# Antibody recognition of a bacterial 50S ribosomal protein L7

An arginine in a loop of the target, a bacterial 50S ribosomal protein L7, formed salt bridges with both variable domains of the starting antibody fragment. The rest of the site included a largely hydrophobic strand and a helix bearing charged side chains. The structures and binding outcomes described here were all predictions, with no affinity measurements behind them.

Target sequence: MSEVDNQKLLALLGLARRAGKLALGFSAVEQLVRKPGRTMVIAASDMGAAQKSKVQRFENLAGLVDDALTGRQMAAAFGREKLVIAGVNDPGFVKGIKKLLDAPSGGA

Starting antibody: VH: EVQLQESGAELMKPGASVKISCKATGYRFNVWPMEWIKQRPGHSLEWIGEILAVNGKAYYNEKVKGKVTFTADASSNTAYMQLSSLTSEDSAVYYCARGLGEDGYWGQGTTLTVSS VL: DIELTQSPATLSVTPGDSVSLSCRASQSVGTKLHWYQQKSHESPRLLIKYASTRMSGIPSRFSGSGSGTDFTLSINSVETEDFGVYFCQQDKNDRYTFGGGTKLDIK

Folding the sequences together gives this model.
């Protein structure tokens, strides 16, 4: 993803957080994944092997993005010292993320 | 544009195994699950399950547990469904799809005929 | 699993007729009910999502209504290109199911 696309993704996640729809950190994301409905997971591209193994155990996801944002970018965006994972299951925000990721790079 | 291209028709004998492929273009293959759907002649559509290529995680309909195995190759943007121990009940058209109920992108279907 | 029952199984009509196809769910699916058209030897085509939202490129003669357990697909003034089989599908939970289909035939 380009830097502009990463900023758009962070903006959507920021809107989701302000709406009370964004899970931050492994504990919150694990709880969200257990609920009915499919969770969209954003995992830091520089996540360590142990953390990757935890993410690989998630089932029934709406999607998984692991190559768009670094842990530093996520942590800075949400006022955390460390943040490697976020999740959302709200259909509107999941649709918005899908639309962003499906957009053609550089236009037609 | 999203396109899903499935492998060609298969004629198989009972007891054999077959692997059907679905090559995806026009979207980020690794991010979104690939769905598999079975349609026997004169019957409705049956969801078989899905695979998420980025972590290799498959989720199967309980009715097909032990019959199918999903794999994916991120380097070729291709999902695979293997059916084992074939019987005449496995004769069907098999579709790959993305976004059931939302996007509506479907492969052209792969016809599998299992005949002695 | 949420069972979807479609009726009638077959409708025989003349082009120009208006028709309604029924889909009934065994438990509430809210508005998470979608309609597909399948023509002979083709893959299914998504017509209506979330009970009533037409997909881009779908003619306005197609409309969907309903919520909960009872859903209707309406085709106003059937055209010859509309003949085929129509399926409903639910995604209320993570175990998608389809109805048995309604075949729309030329009389």
């Amino acid at each position: 993803m380009s830097e502009v696309d990463n900023q758009k993704l962070l903006a959507l996640l920021g809107l989701a957080r302000r709406a009370g729809k964004l899970a931050l950190g492994f504990s919150a994301v694990e709880q969200l994944v257990r609920k009915p409905g499919r969770t969209m997971v954003i995992a830091a591209s520089d996540m360590g092997a142990a953390q990757k193994s935890k993410v690989q155990r998630f089932e029934n996801l709406a999607g998984l993005v692991d190559d768009a944002l670094t842990g530093r970018q996520m942590a800075a965006a949400f006022g955390r010292e460390k943040l490697v994972i976020a999740g959302v299951n709200d259909p509107g925000f999941v649709k918005g993320i899908k639309k962003l990721l499906d957009a053609p790079s550089g236009g037609a | 544009e999203v396109q899903l291209q499935e492998s060609g028709a298969e004629l198989m004998k009972p007891g054999a195994s077959v692997k059907i492929s679905c090559k995806a273009t026009g979207y980020r293959f690794n991010v979104w699950p690939m769905e598999w759907i079975k349609q026997r002649p004169g019957h409705s559509l049956e969801w078989i399950g899905e695979i998420l290529a980025v972590n290799g995680k498959a989720y199967y309909n309980e009715k097909v547990k032990g019959k199918v195995t999903f794999t994916a190759d991120a380097s070729s943007n291709t999902a695979y469904m293997q059916l084992s121990s074939l019987t005449s009940e496995d004769s069907a058209v098999y579709y790959c799809a993305r976004g059931l109920g939302e996007d509506g992108y479907w492969g052209q279907g792969t016809t599998l005929t299992v005949s002695s | 699993d949420i069972e979807l029952t479609q009726s009638p199984a077959t409708l025989s009509v003349t082009p120009g007729d208006s028709v309604s196809l029924s889909c009934r769910a065994s438990q509430s699916v809210g508005t998470k009910l979608h309609w597909y058209q399948q023509k002979s030897h083709e893959s299914p085509r998504l017509l209506i999502k979330y009970a009533s939202t037409r997909m881009s490129g779908i003619p306005s003669r197609f409309s969907g209504s309903g919520s909960g357990t009872d859903f209707t697909l309406s085709i106003n003034s059937v055209e010859t290109e509309d003949f085929g089989v129509y399926f409903c599908q639910q995604d209320k939970n993570d175990r998608y199911t389809f109805g048995g289909g309604t075949k729309l035939d030329i009389k």

Numbering runs sequentially along each chain rather than by an antibody scheme. Antibody residues are marked VH or VL, and unmarked residues belong to the target. Each mutant was made from and compared with the parent sequence, the best design up to that point.

## VH arginine 98 to tyrosine

VH Arg98, in CDR-H3, formed a salt bridge with Asp102 of the target helix but lay close to the like charge of Lys98. Its replacement by tyrosine was predicted to be strongly beneficial, and this mutant became the parent sequence.

The ring rested against Lys98, and the tyrosine hydrogen-bonded to Asp102, which also gained contacts with VH Tyr27, VH Arg28 and VH Trp32. Relief of charge repulsion and closer engagement of the helix probably outweighed the losses, which included the salt bridge from VH Glu35 to Arg38.

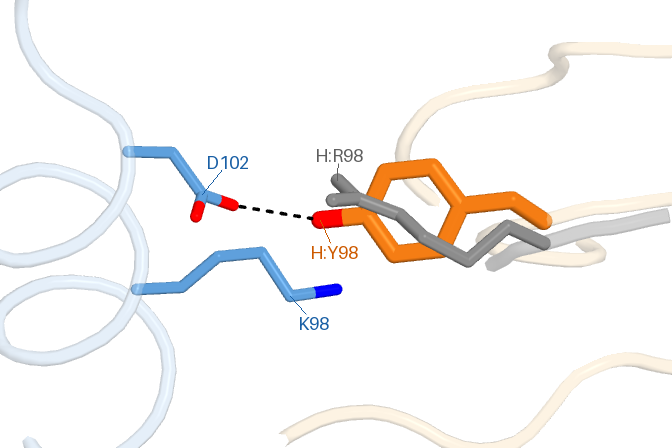
VH arginine 98 to tyrosine beside Lys98 and Asp102, with the old side chain gray, the new one orange and target residues blue. Each close-up shows one of several predicted models, with close polar atoms joined by dashes; the discussion ignores those that don't recur across predictions.

## VH tyrosine 27 to histidine, valine 31 to leucine and aspartate 103 to glycine

In CDR-H1, VH Tyr27 touched Asp102, while VH Val31 lay against Val65 and shared a backbone hydrogen bond with Leu64. VH Asp103, in CDR-H3, paired with Lys98. Introducing histidine, leucine and glycine, respectively, was predicted to be severely damaging.

No reliable binding arrangement emerged. Glycine necessarily removed the charge facing Lys98, but the individual effects could not be separated.

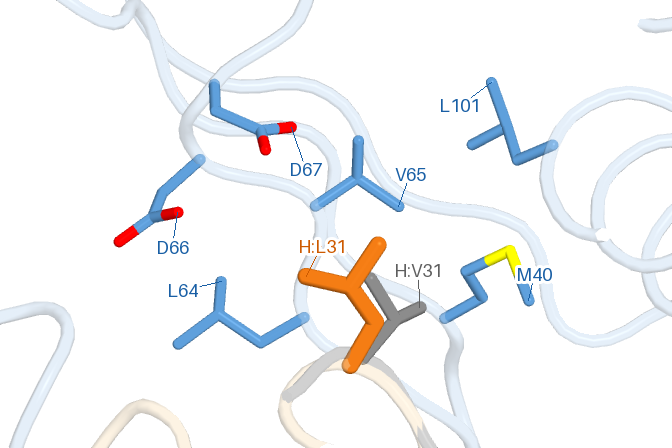
VH valine 31 to leucine, with target residues including Met40, Leu64, Val65 and Leu101.

## VH asparagine 30 to leucine

VH Asn30, in CDR-H1, only grazed Leu64. Leucine here was predicted to be deleterious.

Contact with Leu64 remained marginal, and VH Tyr27 lost its packing against Asp102. The added hydrophobic surface apparently found little to cover in this arrangement.

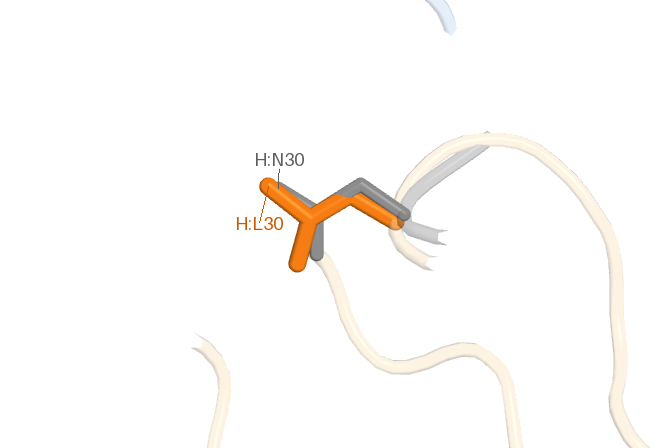
VH asparagine 30 to leucine, with no target residue near enough to be drawn.

## VH leucine 52 to methionine

VH Leu52, in CDR-H2, rested on Leu61 in the loop preceding the target strand. Methionine was predicted to destabilize the complex.

The new side chain reached Gly63 and Leu64 instead. VH Pro33 lost contact with Ala62, and VH Asn55 lost both its packing against Gln56 and its hydrogen bond to the Phe58 backbone. The longer, unbranched chain may have unsettled its neighbors.

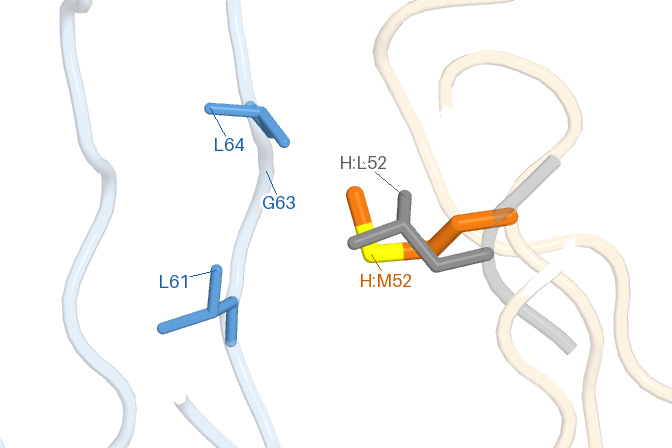
VH leucine 52 to methionine among Leu61, Gly63 and Leu64.

## VH tyrosine 27 to lysine

The ring of VH Tyr27, which lay against Asp102, gave way to a positively charged lysine. The replacement was predicted to be highly deleterious.

Although lysine formed a salt bridge with Asp102, neighboring VH Arg28 lost its contacts with Leu101 and Asp102, and VH Asp103 came near the like charge of Asp102. The new ion pair seemingly could not repay this disturbance along the helix.

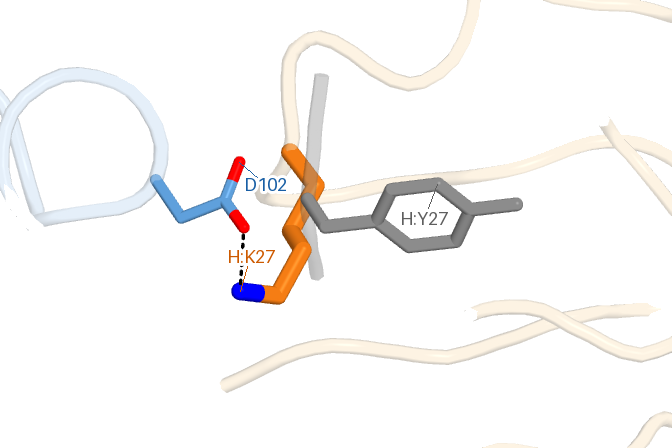
VH tyrosine 27 to lysine beside Asp102.

## VH proline 33 to tryptophan, tyrosine 98 to arginine and aspartate 103 to tyrosine

VH Pro33 touched Ala62, VH Tyr98 engaged Lys98 and Asp102, and VH Asp103 paired with Lys98. Their respective replacement by tryptophan, arginine and tyrosine was predicted to destabilize the complex greatly.

The antibody could not be placed on the target with confidence. Crowding near Ala62 and an unfavorable charge balance near Lys98 were both plausible, but neither was isolated.

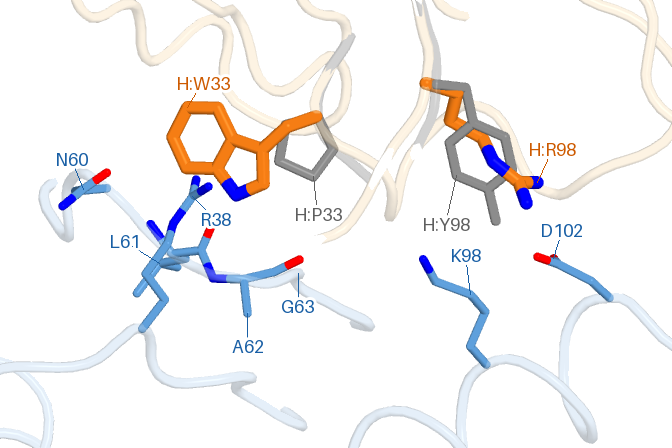
VH proline 33 to tryptophan and tyrosine 98 to arginine, overlaid on the parent's pose, with target residues including Arg38, Ala62, Lys98 and Asp102.

## VL lysine 49 to arginine

The framework residue VL Lys49 sat near Lys95 of the target helix. Arginine was predicted to be neutral, and the parent sequence was kept.

The arginine also lay near Lys95, so any repulsion between the positive charges presumably persisted.

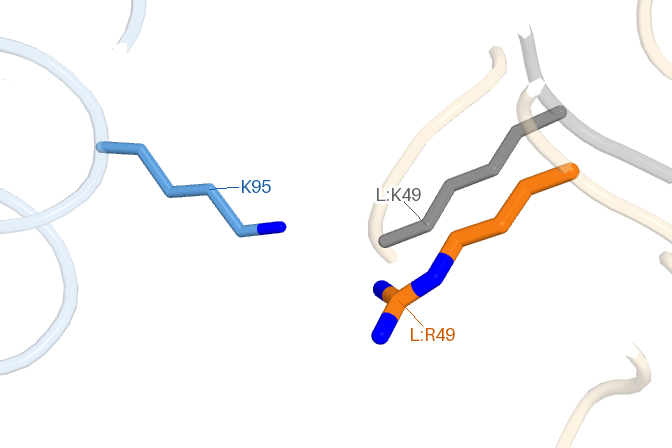
VL lysine 49 to arginine near Lys95.

## VH tyrosine 98 to arginine, with VL glycine 30 to serine and lysine 32 to aspartate

VH Tyr98 contacted Lys98 and Asp102, whereas VL Gly30 and VL Lys32, in CDR-L1, had no lasting contact with the target. A mutant carrying arginine, serine and aspartate at these positions was predicted to be very damaging.

Its modelled placement was too uncertain to interpret. Losing the tyrosine may have contributed, though an effect of the VL replacements could not be excluded.

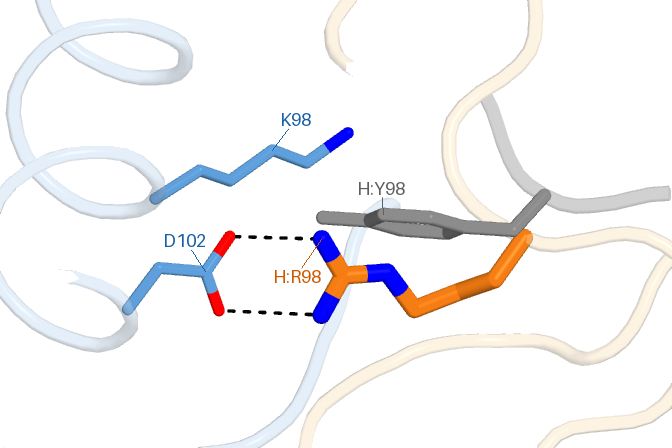
VH tyrosine 98 to arginine with Lys98 and Asp102.

## VH arginine 28 to tyrosine

VH Arg28, in CDR-H1, formed a salt bridge with Asp67, leaned on Leu101 and hydrogen-bonded through its backbone to Asp102. Tyrosine was predicted to be deleterious.

It preserved the helix contacts but offered Asp67 only a hydrogen bond. Elsewhere, VH Asn55 lost its bond to Phe58, and VH Lys57 parted from Arg57. The target's carboxylate probably favored a charged partner.

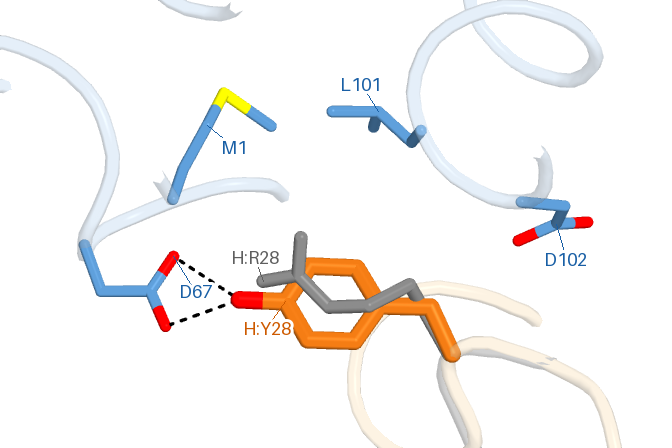
VH arginine 28 to tyrosine with Met1, Asp67, Leu101 and Asp102.

## VH asparagine 55 to aspartate

VH Asn55, in CDR-H2, touched Gln56 and Leu64 and hydrogen-bonded to the Phe58 backbone. The similarly shaped aspartate was predicted to destabilize the complex severely.

No dependable structure was obtained. An amide can donate a hydrogen bond to a backbone carbonyl and a carboxylate cannot, which may explain why matching shape was insufficient.

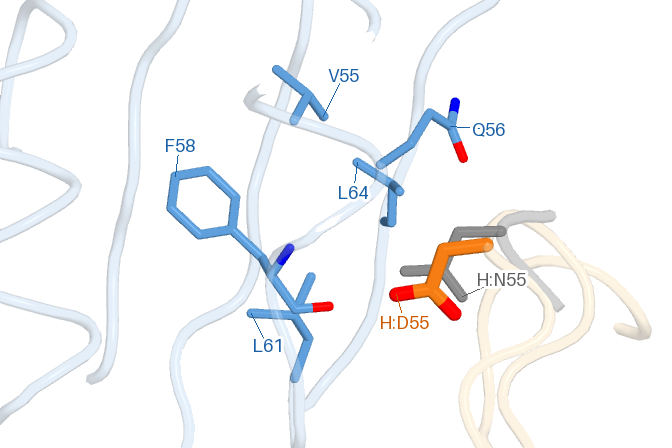
VH asparagine 55 to aspartate, overlaid on the parent's pose, with Val55, Gln56, Phe58, Leu61 and Leu64.

## VH arginine 28 to valine

VH Arg28, which linked Asp67 with the helix, was shortened to valine. This mutant was predicted to be damaging.

Valine lay against Leu101 and Asp102 and kept the backbone hydrogen bond, but no longer engaged Asp67. VH Asn55 also lost its contacts with Gln56 and Phe58. As with tyrosine, helix packing apparently did not compensate for the missing polar interactions.

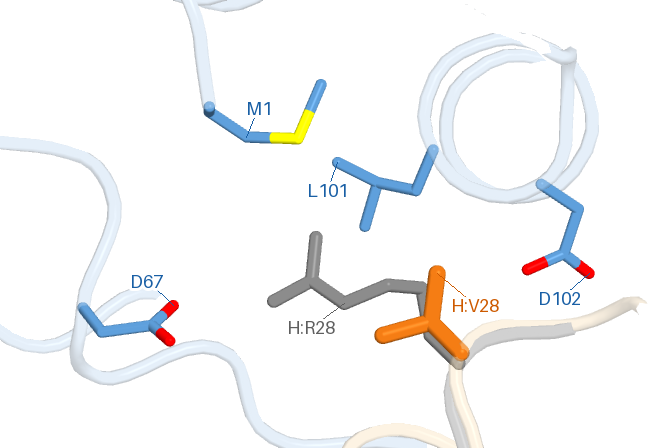
VH arginine 28 to valine with Met1, Asp67, Leu101 and Asp102.

## VH proline 33 to tyrosine

The compact VH Pro33, in CDR-H1, sat against Ala62. Tyrosine in its place was predicted to destabilize the complex.

The larger residue touched Arg38, Leu61 and Ala62 and hydrogen-bonded to the Leu61 backbone, while VH Lys57 gained a salt bridge with Glu59. However, VH Tyr27 and VH Arg28 lost contacts with Asp102, and VH Asn55 lost its bond to Phe58. Accommodating the ring probably displaced more valuable interactions than it created.

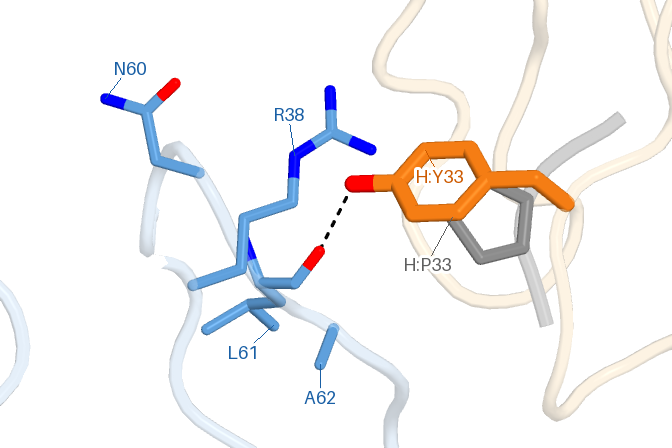
VH proline 33 to tyrosine beside Arg38, Asn60, Leu61 and Ala62.

## VH glutamate 50 to tryptophan and asparagine 55 to histidine, with VL tyrosine 96 to aspartate

Arg38 formed a salt bridge with VH Glu50 of CDR-H2 and a hydrogen bond with VL Tyr96 of CDR-L3, while VH Asn55 bonded to Phe58. Tryptophan at VH 50, histidine at VH 55 and aspartate at VL 96 were together predicted to be strongly deleterious.

Tryptophan lay against Arg38 and Asn60, histidine kept the local packing without the Phe58 bond, and aspartate made no persistent target contact. The lost polar interactions likely mattered collectively, even though VH Glu35 regained its salt bridge with Arg38.

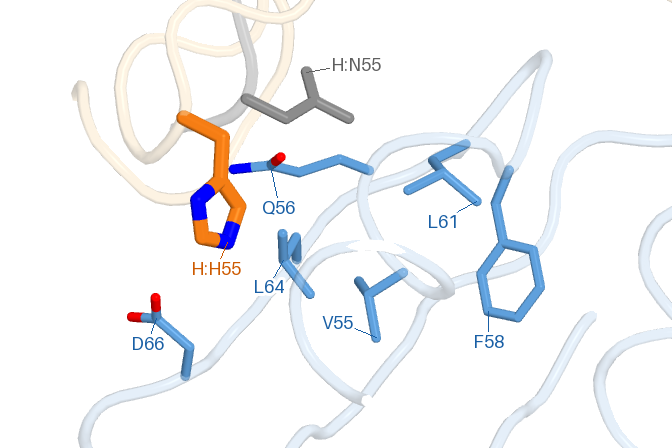
VH asparagine 55 to histidine, with target residues including Gln56, Phe58 and Leu64.

## VH valine 54 to alanine

VH Val54, in CDR-H2, touched Leu64 on the target strand. Trimming it to alanine was predicted to be advantageous, and the mutant became the parent sequence, retaining VH Tyr98.

Alanine still touched Leu64, so the contacts did not explain the gain. A methyl group may simply have fitted more easily than a branched side chain.

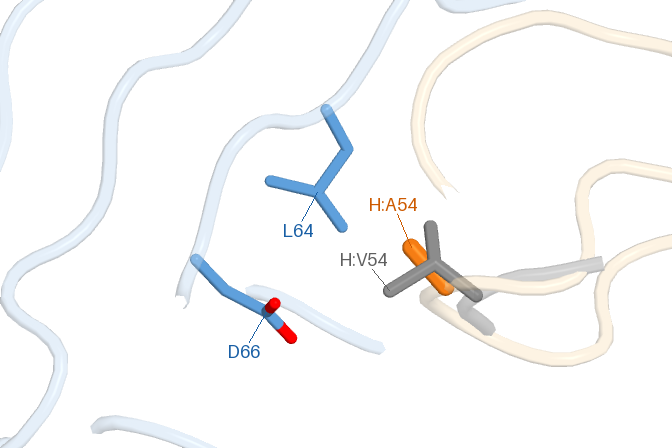
VH valine 54 to alanine near Leu64 and Asp66.

## VH aspartate 103 to threonine

VH Asp103 formed a salt bridge with Lys98. Its replacement by uncharged threonine was predicted to be severely damaging.

Threonine scarcely reached Lys98, although VH Trp32 gained contact with Ile97. This single replacement suggested that the ion pair was important in the parent's arrangement.

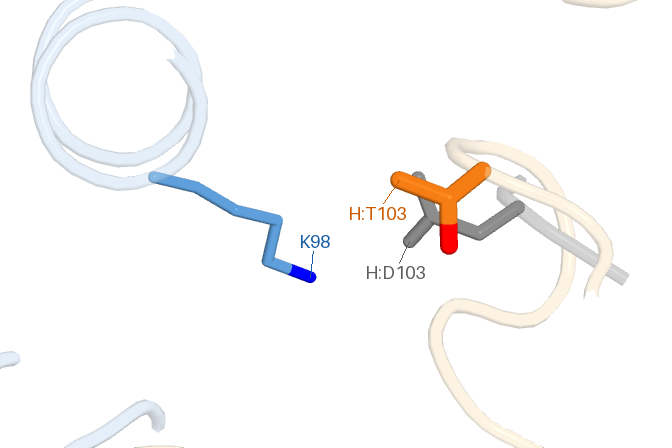
VH aspartate 103 to threonine beside Lys98.

## VH asparagine 30 to leucine and tyrosine 98 to arginine, with VL glycine 30 to serine

VH Asn30 brushed Leu64, VH Tyr98 engaged Lys98 and Asp102, and VL Gly30 had no consistent target contact. Leucine, arginine and serine, respectively, were together predicted to stabilize the complex, and all were carried forward.

The antibody shifted on the target. VH Leu30 now packed against Leu64 and took over the backbone hydrogen bond formerly made by VH Val31. VH Arg98 paired with Asp102, while VL Ser30 remained without a steady partner. VH Leu52 and VH Asn55 gained packing against Gly63 and Leu61, respectively, whereas VH Trp32 left Met40 and VH Arg28 lost its bond to Asp102.

Since the leucine alone had been predicted to be deleterious, the benefit probably depended on the combination and its altered geometry. No single replacement could be credited.

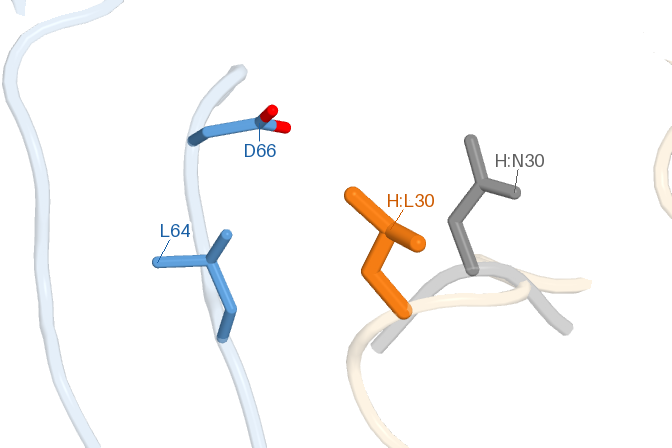
VH asparagine 30 to leucine with Leu64 and Asp66.

## The resulting antibody and the preferences of the site

This last mutant was the best overall, with a confidently modelled interface and a large predicted advantage over the start. It retained VH asparagine 30 to leucine, VH valine 54 to alanine and VL glycine 30 to serine, while VH 98 had returned to its original arginine.

Final antibody: VH: EVQLQESGAELMKPGASVKISCKATGYRFLVWPMEWIKQRPGHSLEWIGEILAANGKAYYNEKVKGKVTFTADASSNTAYMQLSSLTSEDSAVYYCARGLGEDGYWGQGTTLTVSS VL: DIELTQSPATLSVTPGDSVSLSCRASQSVSTKLHWYQQKSHESPRLLIKYASTRMSGIPSRFSGSGSGTDFTLSINSVETEDFGVYFCQQDKNDRYTFGGGTKLDIK

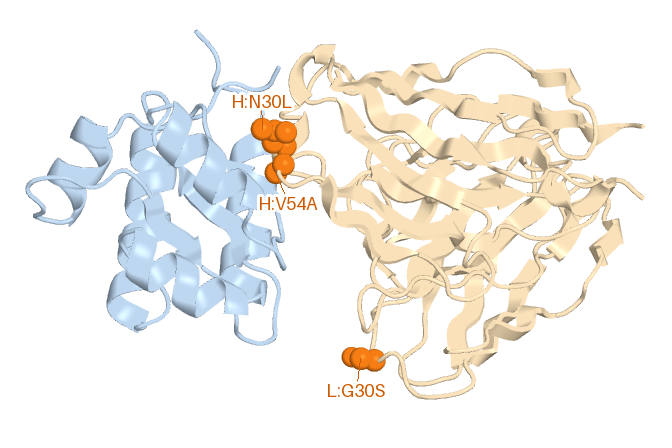
The whole final complex, with the target pale blue, the antibody pale orange and side chains that differ from the start as orange spheres.

The predictions favored an interface carried mainly by VH, with aliphatic side chains covering the stretch from Leu61 to Val65: leucine at VH 52, alanine at VH 54, valine at VH 31 and, in the shifted arrangement, leucine at VH 30. VH Trp32 supplied an aromatic face for the helix.

Around this patch they favored specific polar partners: arginine at VH 28 for Asp67, asparagine at VH 55 for the Phe58 backbone and, less directly tested, glutamate at VH 50 for Arg38. Asp102 accepted tyrosine or arginine at VH 98, depending on context. Aspartate was preferred at VH 103 while it paired with Lys98, although that salt bridge was absent from the final model.

The predictions disfavored bulky rings at VH 33, methionine at VH 52, lysine at VH 27, a carboxylate at VH 55 and uncharged residues at VH 28. They generally favored preserving the Phe58 hydrogen bond and the Asp67 salt bridge over adding new contacts at their expense.